Designing a minibinder against an AraC effector-binding domain

The target was an AraC effector-binding domain-containing protein from Niastella, and the sequence used may represent just one domain of it.

Target: MKLLLGLMFMLLGVSRFYAIPVKDNYMSTYQDSAKTFIPEKTSLSSFNVLTVADTAFKVEDIGRLLGKGYGELFTYIDKHKLKAGKVMAFYNTPQLPFVFDAAVEVNRLPVGLTGKIKGKKIKGGDAVVVHYQGPYDQIGAAYAAITKWLKENNKKGVAQPFEVYLNDPVTVKDPQQLRTDVYQRIQ

The binder began as a 91-residue miniprotein.

Starting design: GPGFQVFVYLNLDDPSDGVTYWVRSAGADTFERFRVEAGDDKSPSELVRQAFEQILAAVAADPELSDEERRELREAIREMRRRARALLAAQ

Folding the sequences together gives this model.
Amino acid sequence: MKLLLGLMFMLLGVSRFYAIPVKDNYMSTYQDSAKTFIPEKTSLSSFNVLTVADTAFKVEDIGRLLGKGYGELFTYIDKHKLKAGKVMAFYNTPQLPFVFDAAVEVNRLPVGLTGKIKGKKIKGGDAVVVHYQGPYDQIGAAYAAITKWLKENNKKGVAQPFEVYLNDPVTVKDPQQLRTDVYQRIQ
Amino acid sequence: GPGFQVFVYLNLDDPSDGVTYWVRSAGADTFERFRVEAGDDKSPSELVRQAFEQILAAVAADPELSDEERRELREAIREMRRRARALLAAQ
């Protein structure tokens, strides 16, 4: 199961803003050895996010669509004097077409949201996390590790899995140095 | 923890509107918002120049970055600046 290829953060304003893409790292991302990712059981505190939903029909569009969503979210956060935290994505589908939410953690939820930006409180509780390091096109290994861990521990995933981007290709040129935490809440 | 991250907000429909950027310092959990404000004597190109000088200063000032990380970040940010200037020129 492959969820993400070539994620690029794009800040888009009200109209024709562009994220400033890093050179195509997909062509240089062949991994010459398999890595084993060991999930860790953890406990999440509740947190607030603002989200913009989108659908990618091609893997190569995911980065552009996330960047568009982040641009809209950061514009809203700026206008409403909110504080931005973690940069995230929530996935509803494990394969194309990817139905997902671009998400940014915020310090409080605004009232009266009526457009495409939604506010959600993500309930805390038990989760499993994989601290993935590597190119986005190989992140499916993190999801496979989570699936195996759930079976071995007689746990079930609840709610959307989500990714927390600890860095990004704008500021990290070596795809092997990209860091993404992959979360699955469990019960 | 999270690494150094930056987002640059260019209003290509009105490039003289100022430049907003967001920086998360290495190891920090949240972004700080910064802005180069519009002014009577500032062209869009000057606003972009000032924003990227401030971003480069943020890299230089970040105590959690190694010398190698600082060098790589400076090169990435200079590439971002080149692309921002190309976007302005194409409008």
């Amino acid at each position: 199961m492959k969820l993400l290829l070539g994620l690029m953060f794009m800040l888009l304003g009200v109209s024709r803003f562009y994220a400033i893409p890093v050179k195509d790292n997909y062509m240089s991302t062949y991994q010459d050895s398999a890595k084993t990712f060991i999930p860790e059981k953890t406990s999440l505190s509740s947190f607030n996010v603002l989200t913009v939903a989108d659908t990618a029909f091609k893997v190569e569009d995911i980065g552009r669509l996330l960047g568009k969503g982040y641009g809209e979210l950061f514009t809203y956060i700026d206008k409403h004097k909110l504080k931005a935290g973690k940069v995230m994505a929530f996935y509803n589908t494990p394969q194309l077409p990817f139905v997902f939410d671009a998400a940014v953690e915020v310090n409080r939820l605004p009232v009266g949201l009526t457009g495409k930006i939604k506010g959600k409180k993500i309930k805390g509780g038990d989760a499993v996390v994989v601290h993935y390091q590597g190119p986005y096109d190989q992140i499916g290994a993190a999801y496979a590790a989570i699936t195996k861990w759930l079976k071995e521990n007689n746990k079930k995933g609840v709610a959307q899995p989500f990714e927390v981007y600890l860095n990004d290709p704008v500021t990290v040129k070596d795809p092997q140095q990209l860091r993404t935490d992959v979360y699955q809440r469990i019960q | 923890g999270p690494g150094f991250q930056v987002f640059v907000y260019l209003n290509l429909d009105d490039p003289s509107d100022g430049v907003t950027y967001w920086v998360r310092s290495a190891g920090a959990d949240t972004f700080e918002r910064f802005r180069v404000e519009a002014g009577d004597d500032k062209s869009p190109s000057e606003l972009v120049r000032q924003a990227f000088e401030q971003i480069l200063a943020a890299v230089a000032a970040d105590p959690e970055l190694s010398d190698e990380e600082r060098r790589e970040l400076r090169e990435a940010i200079r590439e971002m600046r080149r692309r921002a200037r190309a976007l302005l020129a194409a409008q």

The target's site comprised a helical stretch from Y70 to D78, a loop and strand from L82 to V87, and a strand and loop from Y165 to K173, with R179 nearby. Every structure here, and every gain or loss in binding, was computed rather than measured. Each candidate made one or more replacements in the template, the best binder up to that point. The starting design could not be placed reliably on the target.

We begin with W22→Y, in the binder's second strand, where no contacts could yet be assigned. In silico, it lowered affinity. The candidate also lacked a reliable pose, so there was no structural explanation.

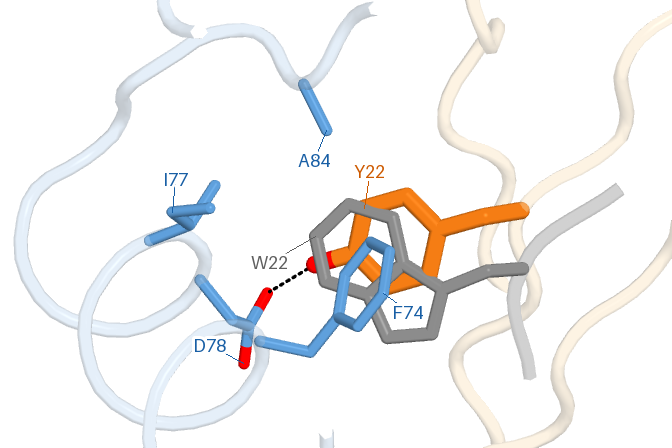
W22→Y near target F74, I77, D78 and A84, with the old side chain gray, the new one orange and target residues blue. In every panel, a dashed line is a polar contact in that particular model; some don't hold up in repeat predictions, and the text doesn't count them.

Q5→V changed the first strand, again at a residue without assignable contacts. The sequence containing it was predicted to bind more tightly and became the template. A pose now emerged, with V5 grazing target L166 and N167. Valine favors strands and may have steadied this one.

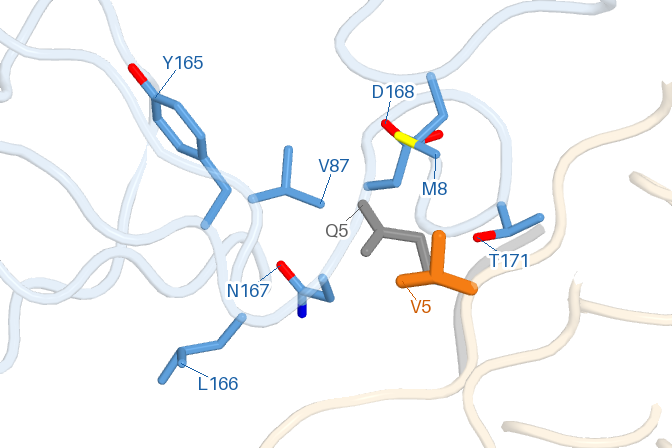
Q5→V with target residues including V87, Y165, L166 and N167.

W22→F replaced a tryptophan that now lay against target F74 and D78. The model marked it as probably a worse binder. Phenylalanine touched the same residues, but its smaller ring presumably covered them less fully. Tyrosine's earlier result also fitted a preference for the larger indole.

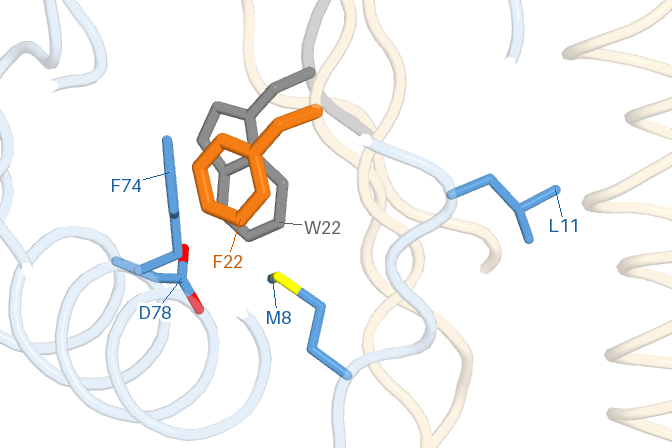
W22→F with target M8, L11, F74 and D78.

V8→Q + L87→I altered the first strand and second helix, where neither residue had a persistent target contact. Predicted affinity was far lower than the template's. The pose became uncertain. Lost contacts could not account for this, though either replacement might have disturbed the binder's fold.

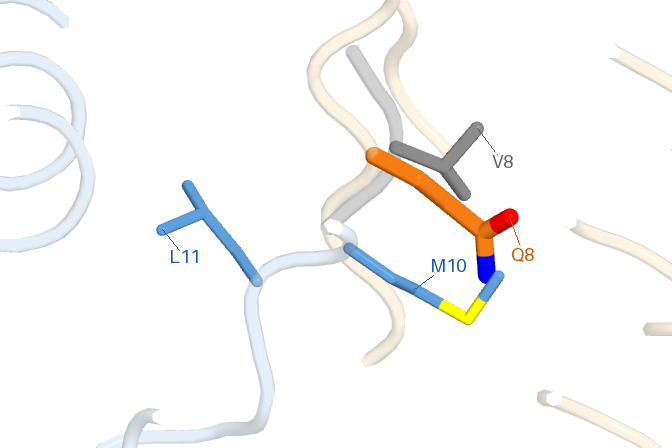
V8→Q near target M10 and L11, with the variant overlaid on the earlier pose.

P2→L changed a loop proline that brushed target L166 and R179. In silico, affinity fell. No dependable pose remained, perhaps because proline's rigid ring had helped hold the binder's N terminus in place.

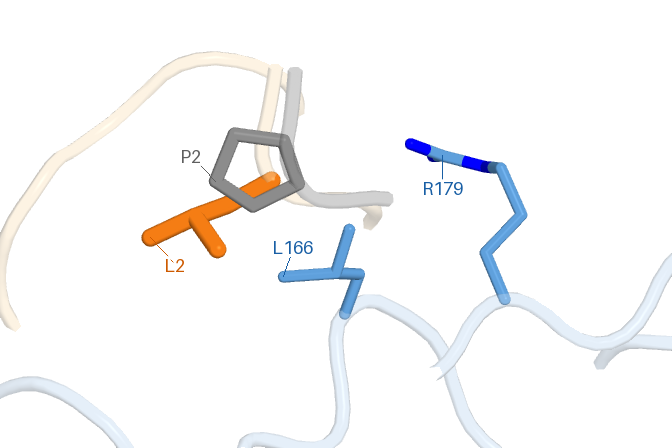
P2→L with target L166 and R179.

F31→L replaced a loop residue that nestled against target F74, A84 and V87 and shared a backbone hydrogen bond with A84. This sequence was predicted to bind far more loosely. It could no longer be placed reliably. Leucine is also hydrophobic, so the patch probably needed the size and flat shape of the phenyl ring.

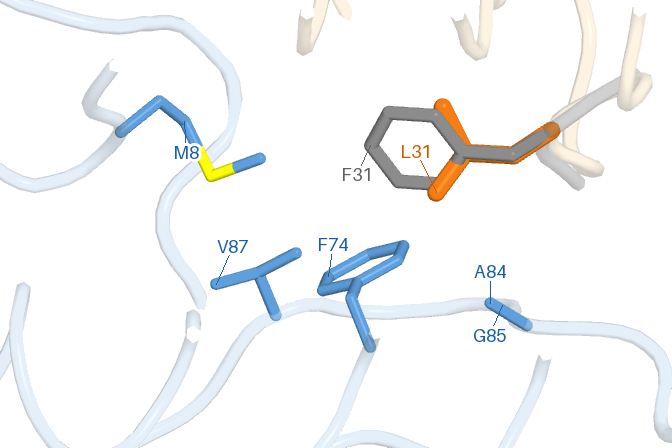
F31→L near target F74, A84, G85 and V87, overlaid on the earlier pose.

L12→K + F31→Y + A84→M changed that same phenylalanine, along with binder L12 and A84, neither of which consistently touched the target. The prediction was a much worse binder. The pose was again unresolved. Tyrosine's hydroxyl may have suited the nonpolar patch poorly, but its effect was not isolated.

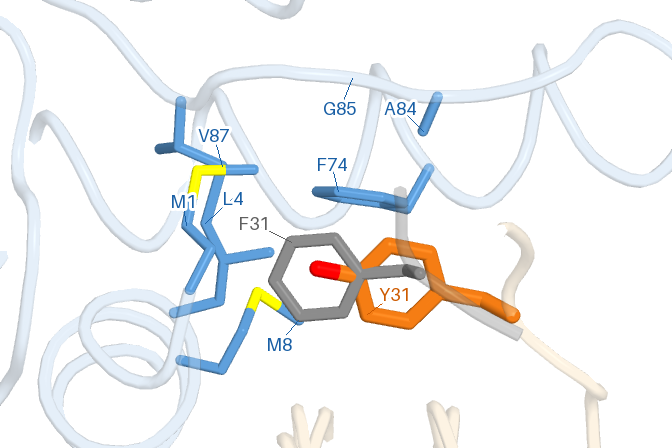
F31→Y with target residues including F74, A84, G85 and V87.

F31→W + R33→D + M80→L involved further interface residues: binder R33 formed a salt bridge with target D78, and binder M80 rested on target V170. Computed affinity was far below the template's. No reliable pose survived. Aspartate would put like charges together and tryptophan might crowd the patch, although no single replacement could be blamed.

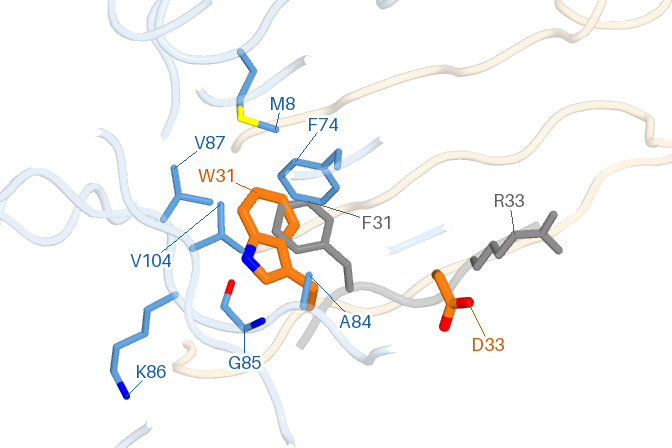
F31→W + R33→D near target F74, A84, K86 and V87, overlaid on the earlier pose.

R24→G + F31→Y paired the tyrosine with replacement of a second-strand arginine that hydrogen-bonded to the target backbone at Y165 and L166. In silico, affinity dropped sharply. The placement became uncertain too. Glycine cannot make those side-chain bonds and tends to weaken strands, which may have compounded the change at position 31.

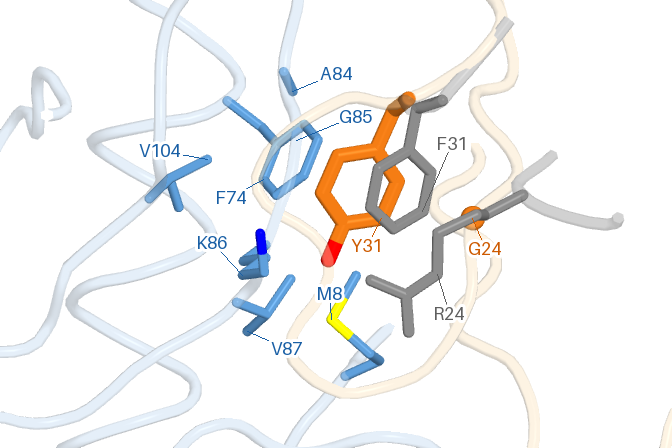
F31→Y + R24→G near target F74, A84, G85 and V87, overlaid on the earlier pose.

Y9→L + K42→R + L73→R came next. Binder Y9 skimmed target T75, K42 had no lasting contact, and L73 leaned on target T171. The sequence was predicted to bind more tightly and became the template. In a shifted pose, L9 packed against target M8, F74 and D78, while neither arginine held a contact. Binder F4 engaged target T171 and binder F7 reached target Y70, but the backbone bonds from binder G1 and G3 disappeared. Leucine's fit against the helix was a plausible contributor, though it was not tested alone.

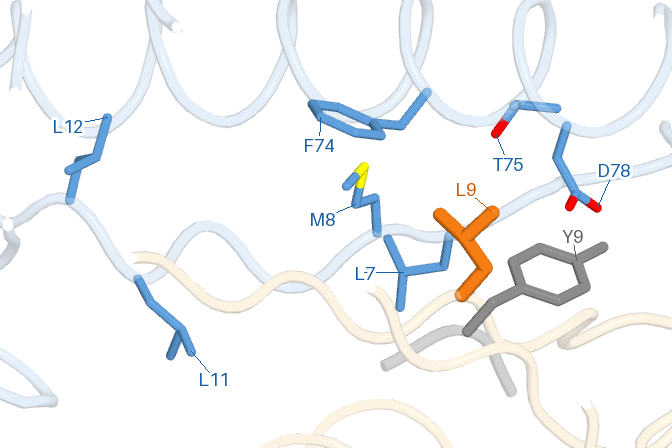
Y9→L with target residues including M8, F74, T75 and D78.

L10→F changed a first-strand residue whose backbone was hydrogen-bonded to target L7. The model rated it as probably a worse binder. The ring packed on target L5 in place of that bond, and binder T20 gained a hydrogen bond to target D78. These additions apparently did not make up for the change.

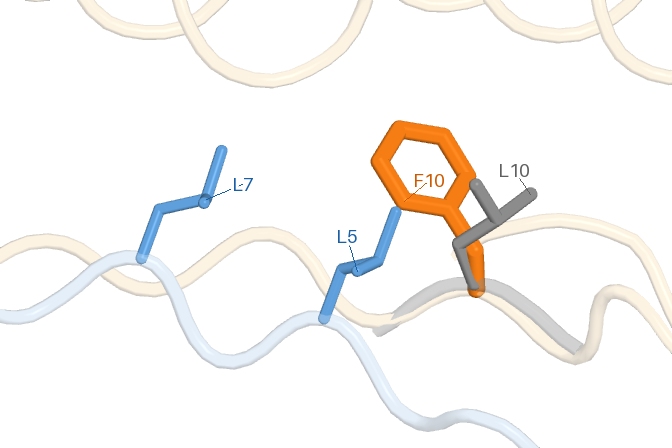
L10→F with target L5 and L7.

V5→M revisited the valine, which by now packed on target N167. Its predicted affinity was higher, and it became the template. Methionine reached target V87, Y165, N167 and D168, suggesting that a long, flexible side chain filled space that valine could not. The pose shifted, restoring backbone bonds from binder G1 to target R179 and from binder G3 to target L166. Binder R24 exchanged its bond to the target's Y165 backbone for one to L166, and binder F4 released target T171.

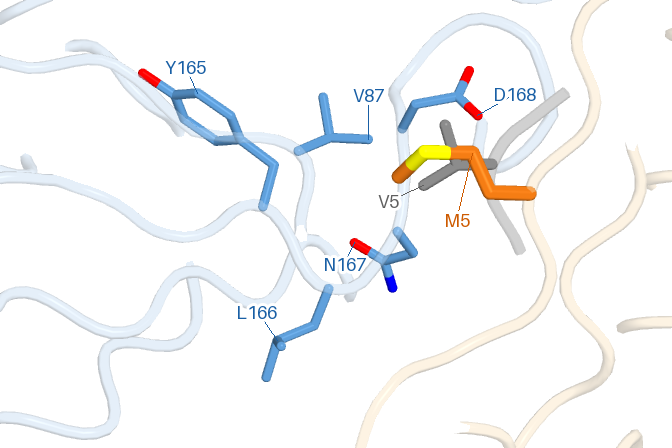
V5→M with target V87, Y165, L166, N167 and D168.

M5→I + F7→H + T30→D replaced that methionine, a phenylalanine lying against target Y70, F74 and V87, and a loop threonine just reaching target A84 and G85. In silico, affinity fell steeply. The candidate had no dependable pose. Shorter reach at position 5, a more polar ring at 7 and a new charge at 30 could each have contributed.

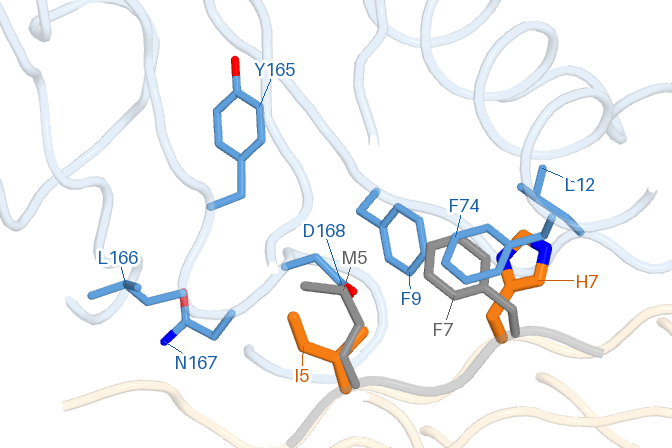
F7→H + M5→I with target residues including F74, Y165, L166, N167 and D168.

L9→P + L10→F + E72→Q followed. Binder L9 packed on target F74 and D78, and L10 now had no stable contact. Binder E72 lay against target V172 and K173 and bonded to the backbone of K173 and D174. This sequence was predicted to bind much more loosely. The pose moved: P9 only grazed target G6, F74 and T75, F10 met target L5, Q72 lost contact, and binder W22 left target A84. Proline, lacking a backbone NH, may have distorted the strand, but L10→F had also been unfavorable alone.

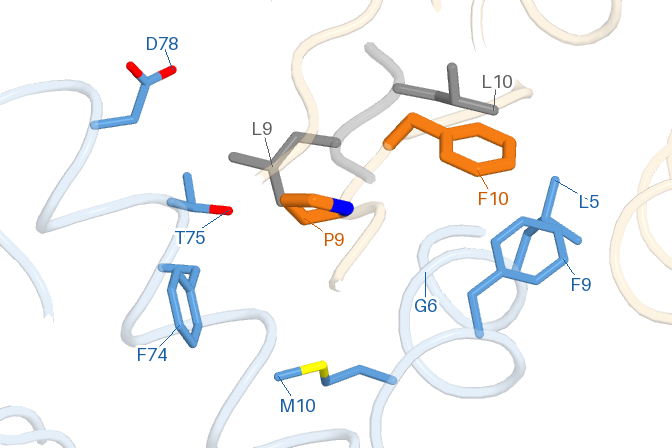
L9→P + L10→F with target residues including L5, G6, F74, T75 and D78.

V6→A + V8→G + L12→M changed a valine that brushed target D168 and T171, and two residues without persistent contacts. It was modelled as probably a worse binder. A6 still grazed D168, while G8 and M12 stayed clear. Despite new packing by binder F4, T30 and E79, binder F7 lost target Y70 and V87, and binder W22 lost target A84. Removing the valines may have loosened the sheet presenting those rings.

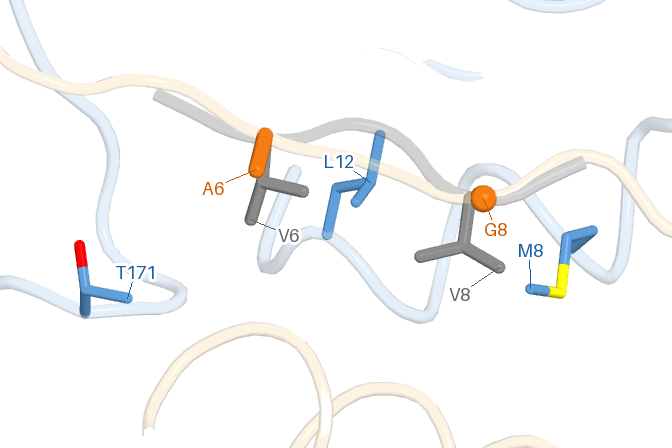
V8→G + V6→A with target M8, L12 and T171.

G1→Q + M80→H changed the N-terminal glycine, whose backbone bonded to target R179, and the helix methionine resting on target V170. Predicted affinity was higher, and this candidate became the template. Both new residues kept those contacts. Binder V6 gained a backbone bond to target D168, T30 packed on target A84, and E79 on target V170, while binder E72 let go of target V172 and K173. The benefit may have come from these indirect adjustments and could not be assigned to either replacement.

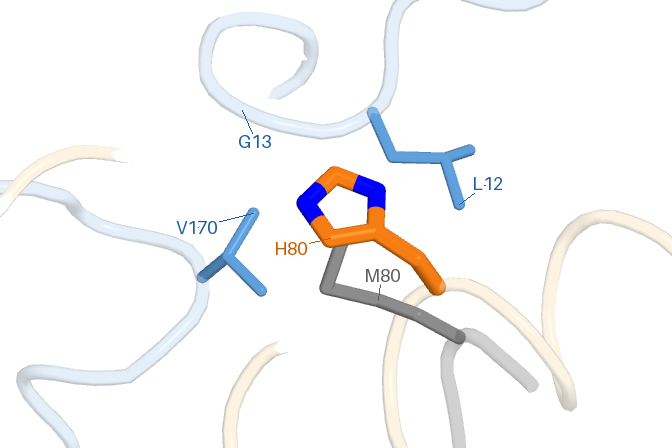
M80→H with target L12, G13 and V170.

That candidate was the best overall, carrying G1→Q + Q5→M + Y9→L + K42→R + L73→R + M80→H. It had a confidently modelled interface and was predicted to bind far better than the start.

Final design: QPGFMVFVLLNLDDPSDGVTYWVRSAGADTFERFRVEAGDDRSPSELVRQAFEQILAAVAADPELSDEERRERREAIREHRRRARALLAAQ

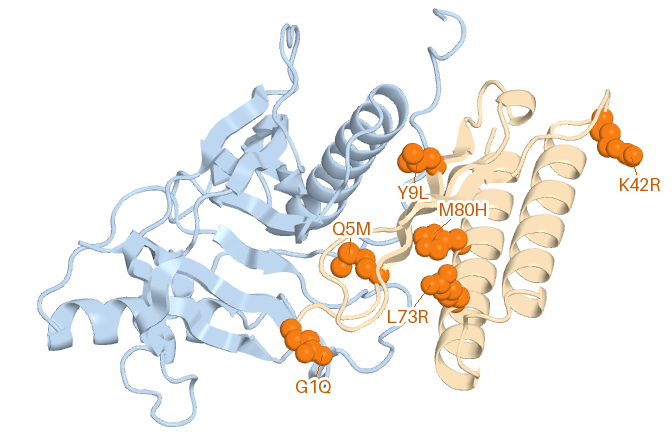
The final complex, with the target pale blue, the binder pale orange and side chains that differ from the start as orange spheres.

What did this target want? The predictions favored a hydrophobic face built around its F74 and V87. On the binder, that meant phenylalanine at 31, tryptophan at 22 and long, flexible methionine at 5, each supported by single replacements. Binder F7 and L9 completed the face, although they were only changed in combinations.

Around that face, the favored design used backbone hydrogen bonds from binder Q1, G3, F4 and V6 to target R179, L166 and D168, and from binder F31 to target A84. Binder R24 bonded to the target's L166 backbone, R33 supplied a positive charge opposite target D78, and E79 and H80 covered target V170.

The predictions argued against smaller rings at binder position 22, leucine at 31 or 2, and phenylalanine at 10. More tentatively, since the evidence came from combined replacements, they disfavored other aromatics at 31, a negative charge at 33, a polar ring at 7, and glycine or proline within the strands, even at positions that did not touch the target.